Student: The target is a DUF309 domain-containing protein, with this sequence: MYSEAYIDYLVHFHGLRDYFECHEILEEHWKENPRGERKLHWVGLIQVAVGLYHHRRSNFIGADRMISNAIRIITTERNELEKLSIDVDQLLFDLSHEQNLINSKAPYAGFEIPINNNDLLEKCRERCTELGCIYGSFSDLSNDDLVHRHTRRDRTEVLEERKEQYRIRQQKRNG

The starting nanobody, numbered sequentially like the target, is: EVQLVESGGGVVQPGGSLRLSCVASRIDLGINIMAWYRQTPGNQRDWLATISSNGRTRYADSVKGRFTVSRDNAKNTVYLQMNSLRPEDTALYYCRDNTAGYWGQGTLVTVSS

Predicted complex (target, then binder):
């Protein structure tokens, strides 16, 4: 069973390529537990998104730091990530390729987190359709708001929008 | 301190072959993803090849078919077999532990008549 936060993360990561929102979604979810009970694998997934955010902005130093940290966490938290239906060996191989691009100062290309559960993928695709996007679409580099979201948008507004979308989904599910 | 030490560089004729080695100390490479890069003066580093802990490989288009990455975990070593070398392969060659984030110091390869 997958949390709403994880599904929303996957949808923003693969549908909208909104890596800043990916960070906000999982950081809030991760903080729902007391500090002694917070699971590190969420931090690993947050850092993947933040690393891609920095790479897309040509911040190679920030991207390298985030992707390198993500690889360390994902390597040690393999079992928790497998519970999320992630092919961890493939994810680590793809992240290593992301490092290769960063270390060569190559342009951002993005990638998909390898999910090996069709029911989860179908749920994510349905959520993308509700949002008006396509799961697995390319980043729109001409969208300044998306690329620079952190510098242009108050976090409070984003949190309120996310909470409203959750309420709408709960109404549809219950209705 | 963790060290990655490349060796096997040298001078070869066009069409020749070299085998580079990257030996790790104070870190076990057995579960780590390893990569090879090269760099010429004044240019960005170019990624060449990657090998995963279970032997899966990926190559840059510029070297696909000519270069082969391999590993020997018992020797804590990664190799780059370079065949059909060309003058444009002249560079300083580095290994990197992509999992742990360590770079080697490099080994020089010169391809010239």

Tutor: All structures and binding outcomes here are computed predictions, with no laboratory measurement behind them.

Student: What does I33Q/A35V do? In the binder's CDR1, Ile33 rests against the target's Leu92 and Ser96, while Ala35 grazes its Asn100.

Tutor: It scores far below the starting design, which remains our reference, and has no reliable pose. Glutamine may be too polar beside Leu92, or valine too bulky at 35.

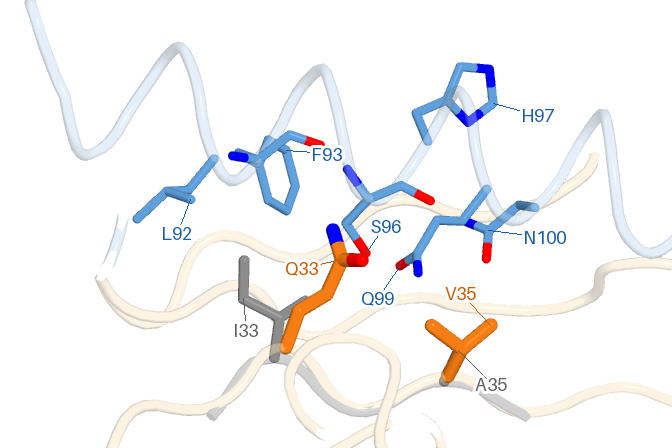
I33Q/A35V laid onto the earlier pose near target Leu92, Ser96 and Asn100, with old side chains gray, new ones orange and target residues blue. Dashes in these pictures mark polar contacts in a single prediction; some don't hold up in repeat predictions, and the text doesn't count them.

Student: And I33V/R58Y? Besides shortening Ile33, it replaces CDR2's Arg58, which lies against target Phe93, hydrogen-bonds to His97 and forms a salt bridge with Asp94.

Tutor: The predicted loss is large, and the binder's placement becomes uncertain. Tyrosine cannot keep a salt bridge, and valine may fall short of Leu92, so either could be responsible.

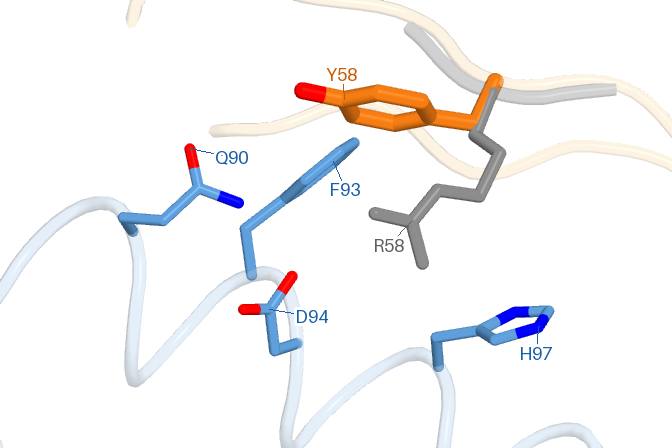
R58Y overlaid on the earlier pose, beside target Phe93, Asp94 and His97.

Student: What about A100Y/G101Q, where neither CDR3 residue has a steady contact with the target?

Tutor: This variant scores above the reference and replaces it. Gln101 packs against target Ser68 and hydrogen-bonds to Arg72, while Tyr100 brushes Arg72 and Thr75. Reaching this helix apparently outweighs losing binder Asn98's backbone hydrogen bond to target Gln99 and binder Trp103's contact with target Asn103.

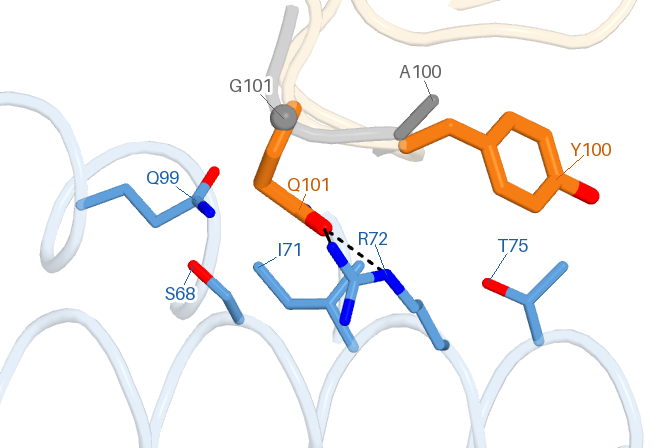
A100Y/G101Q next to target Ser68, Arg72 and Thr75.

Student: How does S52V/R56L/Q101T fare? In CDR2, Ser52 and Arg56 touch target Phe93, and Arg56 hydrogen-bonds to Gln90. Gln101 holds Ser68 and Arg72.

Tutor: It scores far below the reference, without a dependable pose. Valine and leucine might seem suited to a phenylalanine, but leucine cannot hydrogen-bond to Gln90, and threonine may be too short for Arg72.

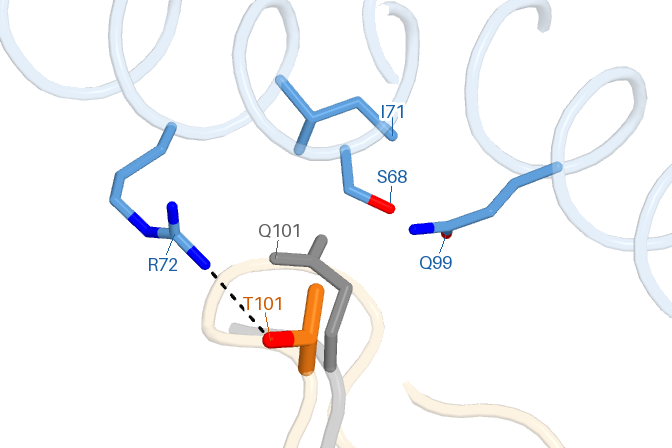
Q101T with target Ser68, Ile71, Arg72 and Gln99.

Student: N54T/Q101G changes CDR2's Asn54, which has no steady partner, and removes the glutamine touching target Ser68 and Arg72. What happens?

Tutor: There is a predicted loss. Neither new residue makes a lasting contact, so the missing glutamine side chain is the likelier cause.

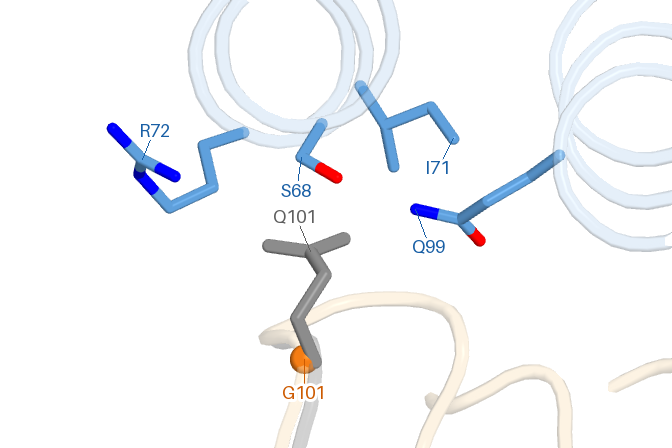
Q101G near target Ser68 and Arg72.

Student: What about I33L/S52T/N54T? Ile33 meets target Leu92 and Ser96, Ser52 meets Phe93, and Asn54 is unengaged.

Tutor: That brings a predicted gain, and all three mutations enter the reference. The pose shifts: Thr52 and Thr54 both pack against and hydrogen-bond to target Asp89, Thr52 also touches Phe93, and Leu33 keeps Leu92. Binder Ile31 gains target Thr75 and binder Thr50 gains Phe93, while framework Tyr37 lets go of Asn103. Paired hydroxyls plausibly suit the aspartate's carboxylate, though no mutation can be credited alone.

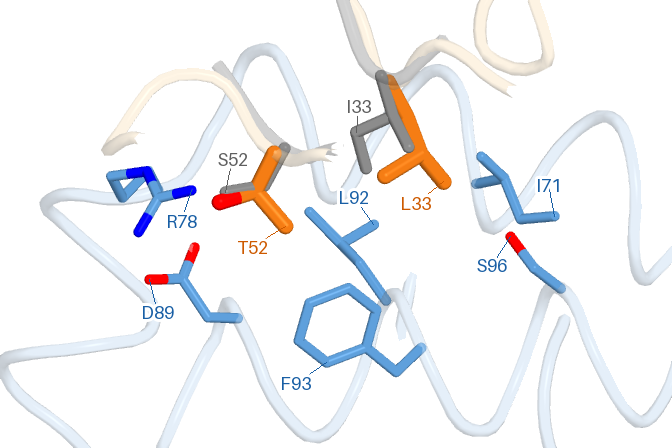
I33L and S52T near target Asp89, Leu92 and Phe93, with the old binder laid onto the new pose.

Student: And I31N/T52Y? CDR1's Ile31 now lies against target Thr75 and Thr76, and Thr52 against Asp89 and Phe93.

Tutor: The variant scores far below the reference and finds no convincing placement. Tyrosine retains a hydroxyl but holds it much farther out, probably overshooting Asp89. Asparagine also gives up nonpolar surface beside the two threonines.

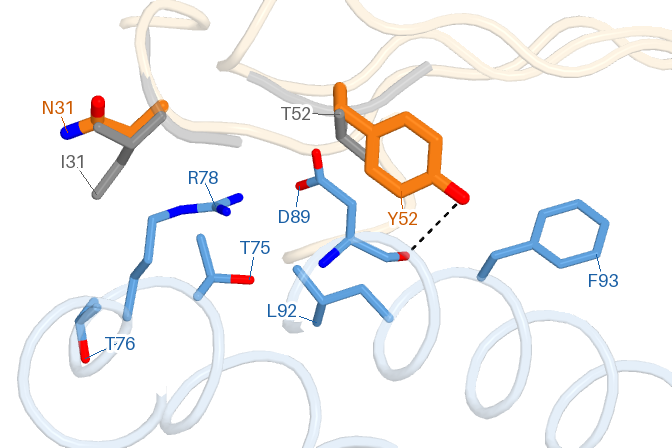
I31N/T52Y with target Thr75, Thr76, Asp89 and Phe93.

Student: What does I31L/S53E/T99W do? Ile31 touches those threonines, and CDR2's Ser53 grazes target Arg78. CDR3's Thr99 packs against Arg72 and Thr75, hydrogen-bonding to the latter.

Tutor: A large predicted loss follows, with the pose unresolved. Tryptophan may not fit where threonine sits against the helix, but the other mutations could contribute too.

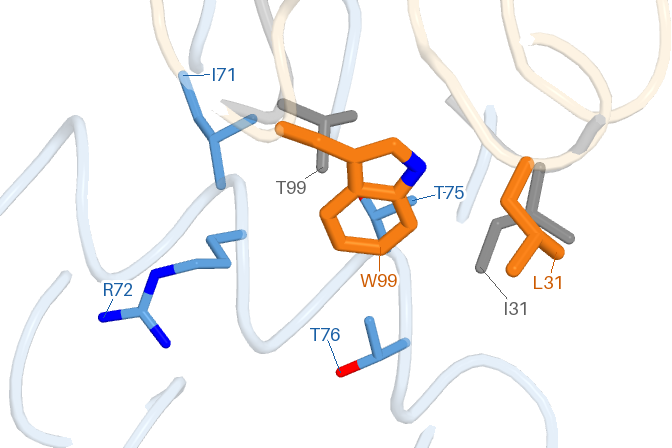
I31L and T99W superimposed on the earlier pose, by target Arg72, Thr75 and Thr76.

Student: How about S53E/R56Q? Ser53 is at the edge of target Arg78, and Arg56 now leans on Asp89 and Phe93.

Tutor: It scores far below the reference, with no trustworthy pose. Glutamate could in principle pair with Arg78, but adding a negative charge while removing a positive one probably suits the nearby Asp89 poorly.

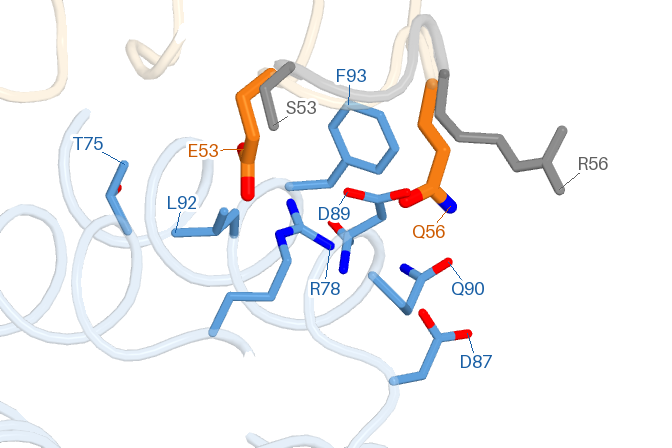
S53E/R56Q placed on the earlier pose, near target Arg78, Asp89 and Phe93.

Student: And N98L? In this reference, CDR3's Asn98 only brushes target Ile71, Ser96 and Gln99.

Tutor: The predicted gain is large, making this the new reference. Leu98 brushes the same residues, so the contacts don't explain it. Perhaps leucine is easier to bury beside Ile71 than an amide lacking steady hydrogen bonds to the target.

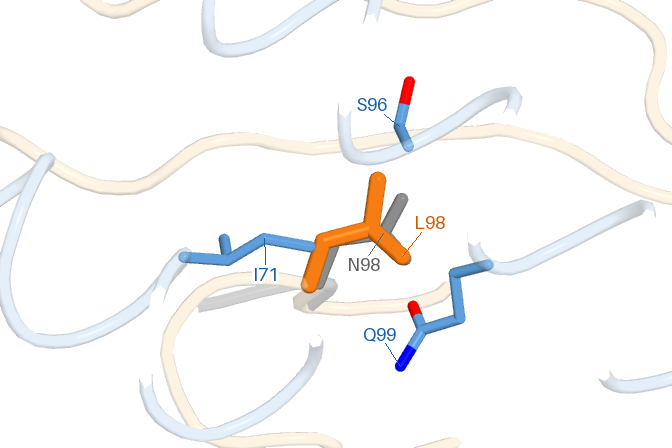
N98L among target Ile71, Ser96 and Gln99.

Student: What happens with R56H/L98F? Arg56 now adds a salt bridge with Asp87, in a target loop, to its contacts with Asp89 and Phe93. Leu98 has just those light touches.

Tutor: This scores far below the reference. The pose moves, neither new residue holds a steady contact, and binder Thr99 leaves target Arg72. Histidine, shorter and mostly neutral, is probably a poor partner for Asp87, and phenylalanine may be too large at 98.

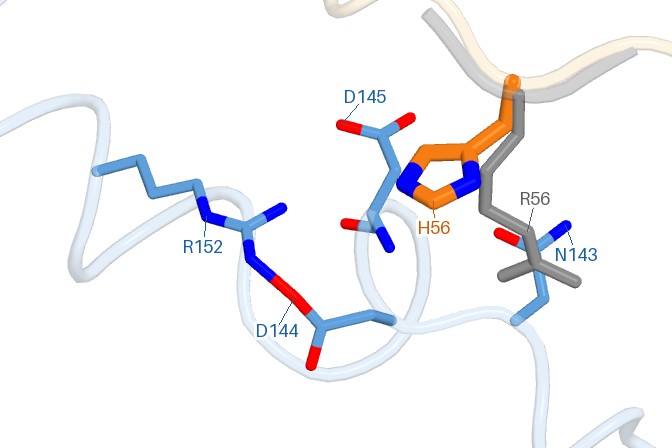
R56H with target Asn143, Asp144, Asp145 and Arg152, the old binder laid onto the new pose.

Student: What about T54H? Thr54 packs against target Asp89 and hydrogen-bonds to it.

Tutor: This single mutation causes a large predicted loss and leaves the pose in doubt. Histidine can donate a hydrogen bond too, so size and geometry seem to matter here.

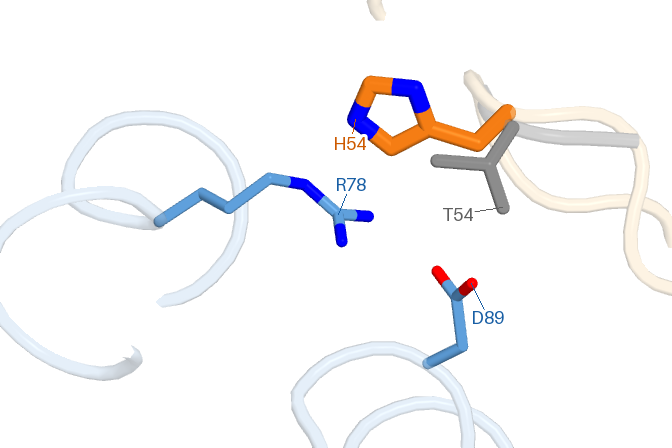
T54H set onto the earlier pose, beside target Arg78 and Asp89.

Student: And T52R/T54I/Y100K? Both threonines hydrogen-bond to target Asp89, Thr52 also touches Phe93, and Tyr100 rests on Arg72.

Tutor: It lands far below the reference, with no reliable placement. Arginine offers Asp89 an opposite charge, but both hydroxyls are gone, and lysine may be repelled by Arg72.

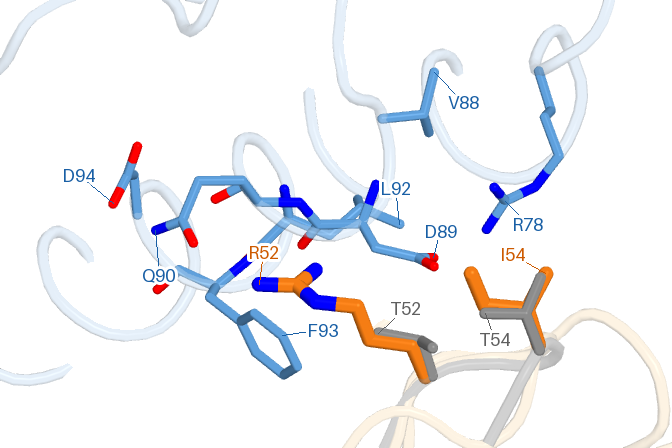
T52R and T54I overlaid on the earlier pose, near target Asp89 and Phe93.

Student: How does T99R do? Thr99 sits against target Arg72 and Thr75, hydrogen-bonding to Thr75.

Tutor: Alone, it produces a large predicted loss and an uncertain pose. A long, positive side chain may both crowd the helix and repel Arg72. Crowding would also fit the tryptophan variant.

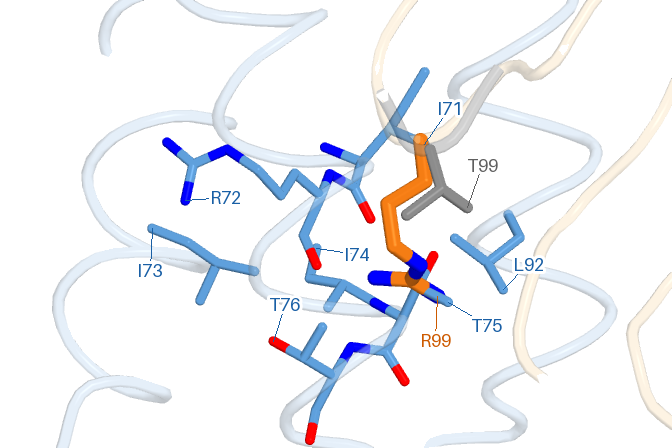
T99R laid onto the earlier pose, against target Ile71, Arg72 and Thr75.

Student: What of T52S/R56L/L98N? Thr52 and Arg56 share target Asp89 and Phe93, Arg56 pairs with Asp87, and Leu98 grazes Ile71, Ser96 and Gln99.

Tutor: The variant scores far below the reference and lacks a dependable pose. It reverses the favorable N98L and removes the charge facing Asp87, so it says little about serine, which keeps a hydroxyl.

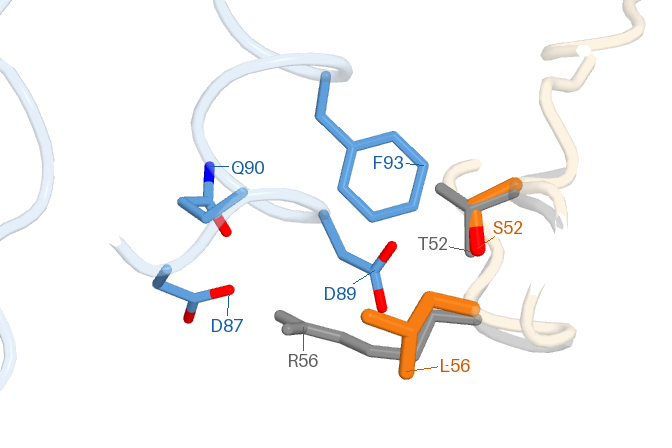
T52S and R56L superimposed on the earlier pose, with target Asp87, Asp89 and Phe93.

Student: And L98S/T99K/Q101V? Leu98 lightly meets target Ile71, Ser96 and Gln99, and Thr99 holds Arg72 and Thr75. Gln101 touches Ser68 and now hydrogen-bonds to Gln99.

Tutor: The predicted loss is large, and no clear pose emerges. Lysine may share arginine's trouble at 99, serine makes 98 polar again, and valine's side chain cannot hydrogen-bond.

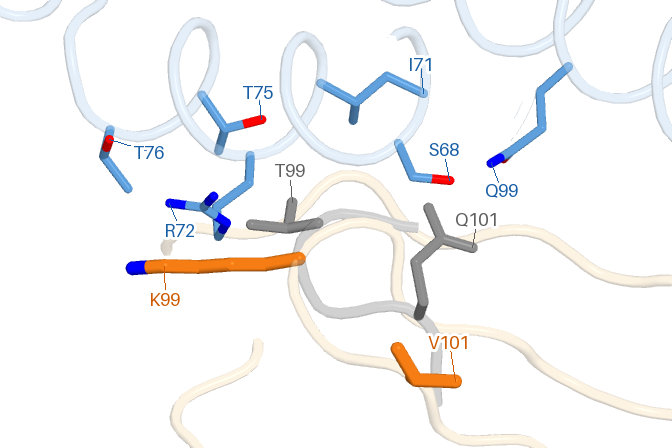
T99K and Q101V placed on the earlier pose, near target Ser68, Arg72, Thr75 and Gln99.

Student: What does T50Y/T52L/Q101Y do? CDR2's Thr50 and Thr52 touch target Phe93, Thr52 hydrogen-bonds to Asp89, and Gln101 meets Ser68 and Gln99.

Tutor: It scores far below the reference, its placement unresolved. Leucine gives up the hydroxyl facing Asp89, and the tyrosines may overfill their sites, but the effects cannot be separated.

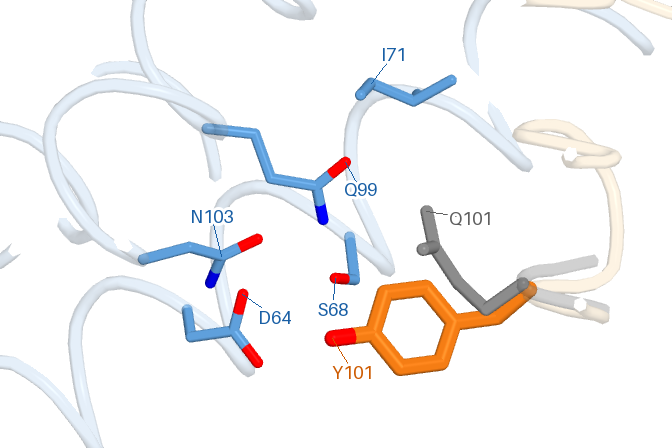
Q101Y overlaid on the earlier pose, near target Ser68, Ile71 and Gln99.

Student: Which design is best overall?

Tutor: The one carrying I33L/S52T/N54T/N98L/A100Y/G101Q, which scores far above the start and has a confidently predicted interface: EVQLVESGGGVVQPGGSLRLSCVASRIDLGINLMAWYRQTPGNQRDWLATITSTGRTRYADSVKGRFTVSRDNAKNTVYLQMNSLRPEDTALYYCRDLTYQYWGQGTLVTVSS

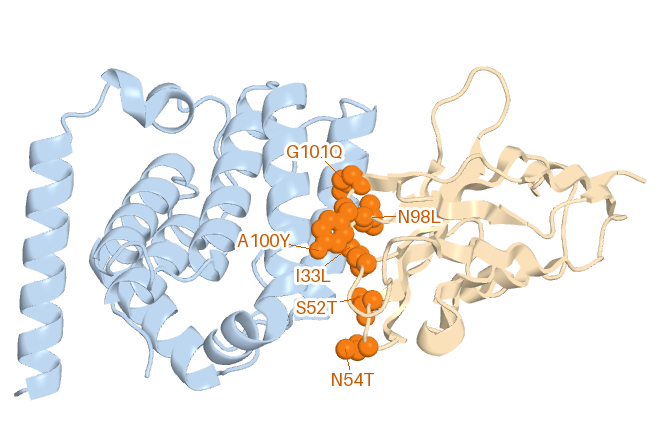
The final complex, with the target pale blue, the binder pale orange and side chains that differ from the start as orange spheres.

Student: So what does this target want from a binder?

Tutor: The predictions favor a largely helical site centered on target Asp89 and Phe93. Small hydroxyl-bearing threonines at binder positions 52 and 54 hydrogen-bond to Asp89. Thr50, Thr52, Arg56 and Arg58 gather around Phe93, with Arg56 also pairing with Asp87 and Arg58 hydrogen-bonding to Gln90.

In CDR1, aliphatic Ile31 covers target Thr75 and Thr76, and Leu33 meets Leu92. In CDR3, the predictions favor leucine over asparagine at 98, a compact threonine at 99 against Arg72 and Thr75, tyrosine at 100 on Arg72, and glutamine at 101 reaching Ser68 and Gln99. From the framework, Tyr37 and Trp47 meet target Asn100, and Gln44 touches Ser104.

The clearest things to avoid are histidine at 54 and arginine at 99, each a large predicted loss on its own. Bulk at 52, glutamate at 53 and replacing Arg56 or Gln101 also look unfavorable, though that evidence comes only from combined mutations.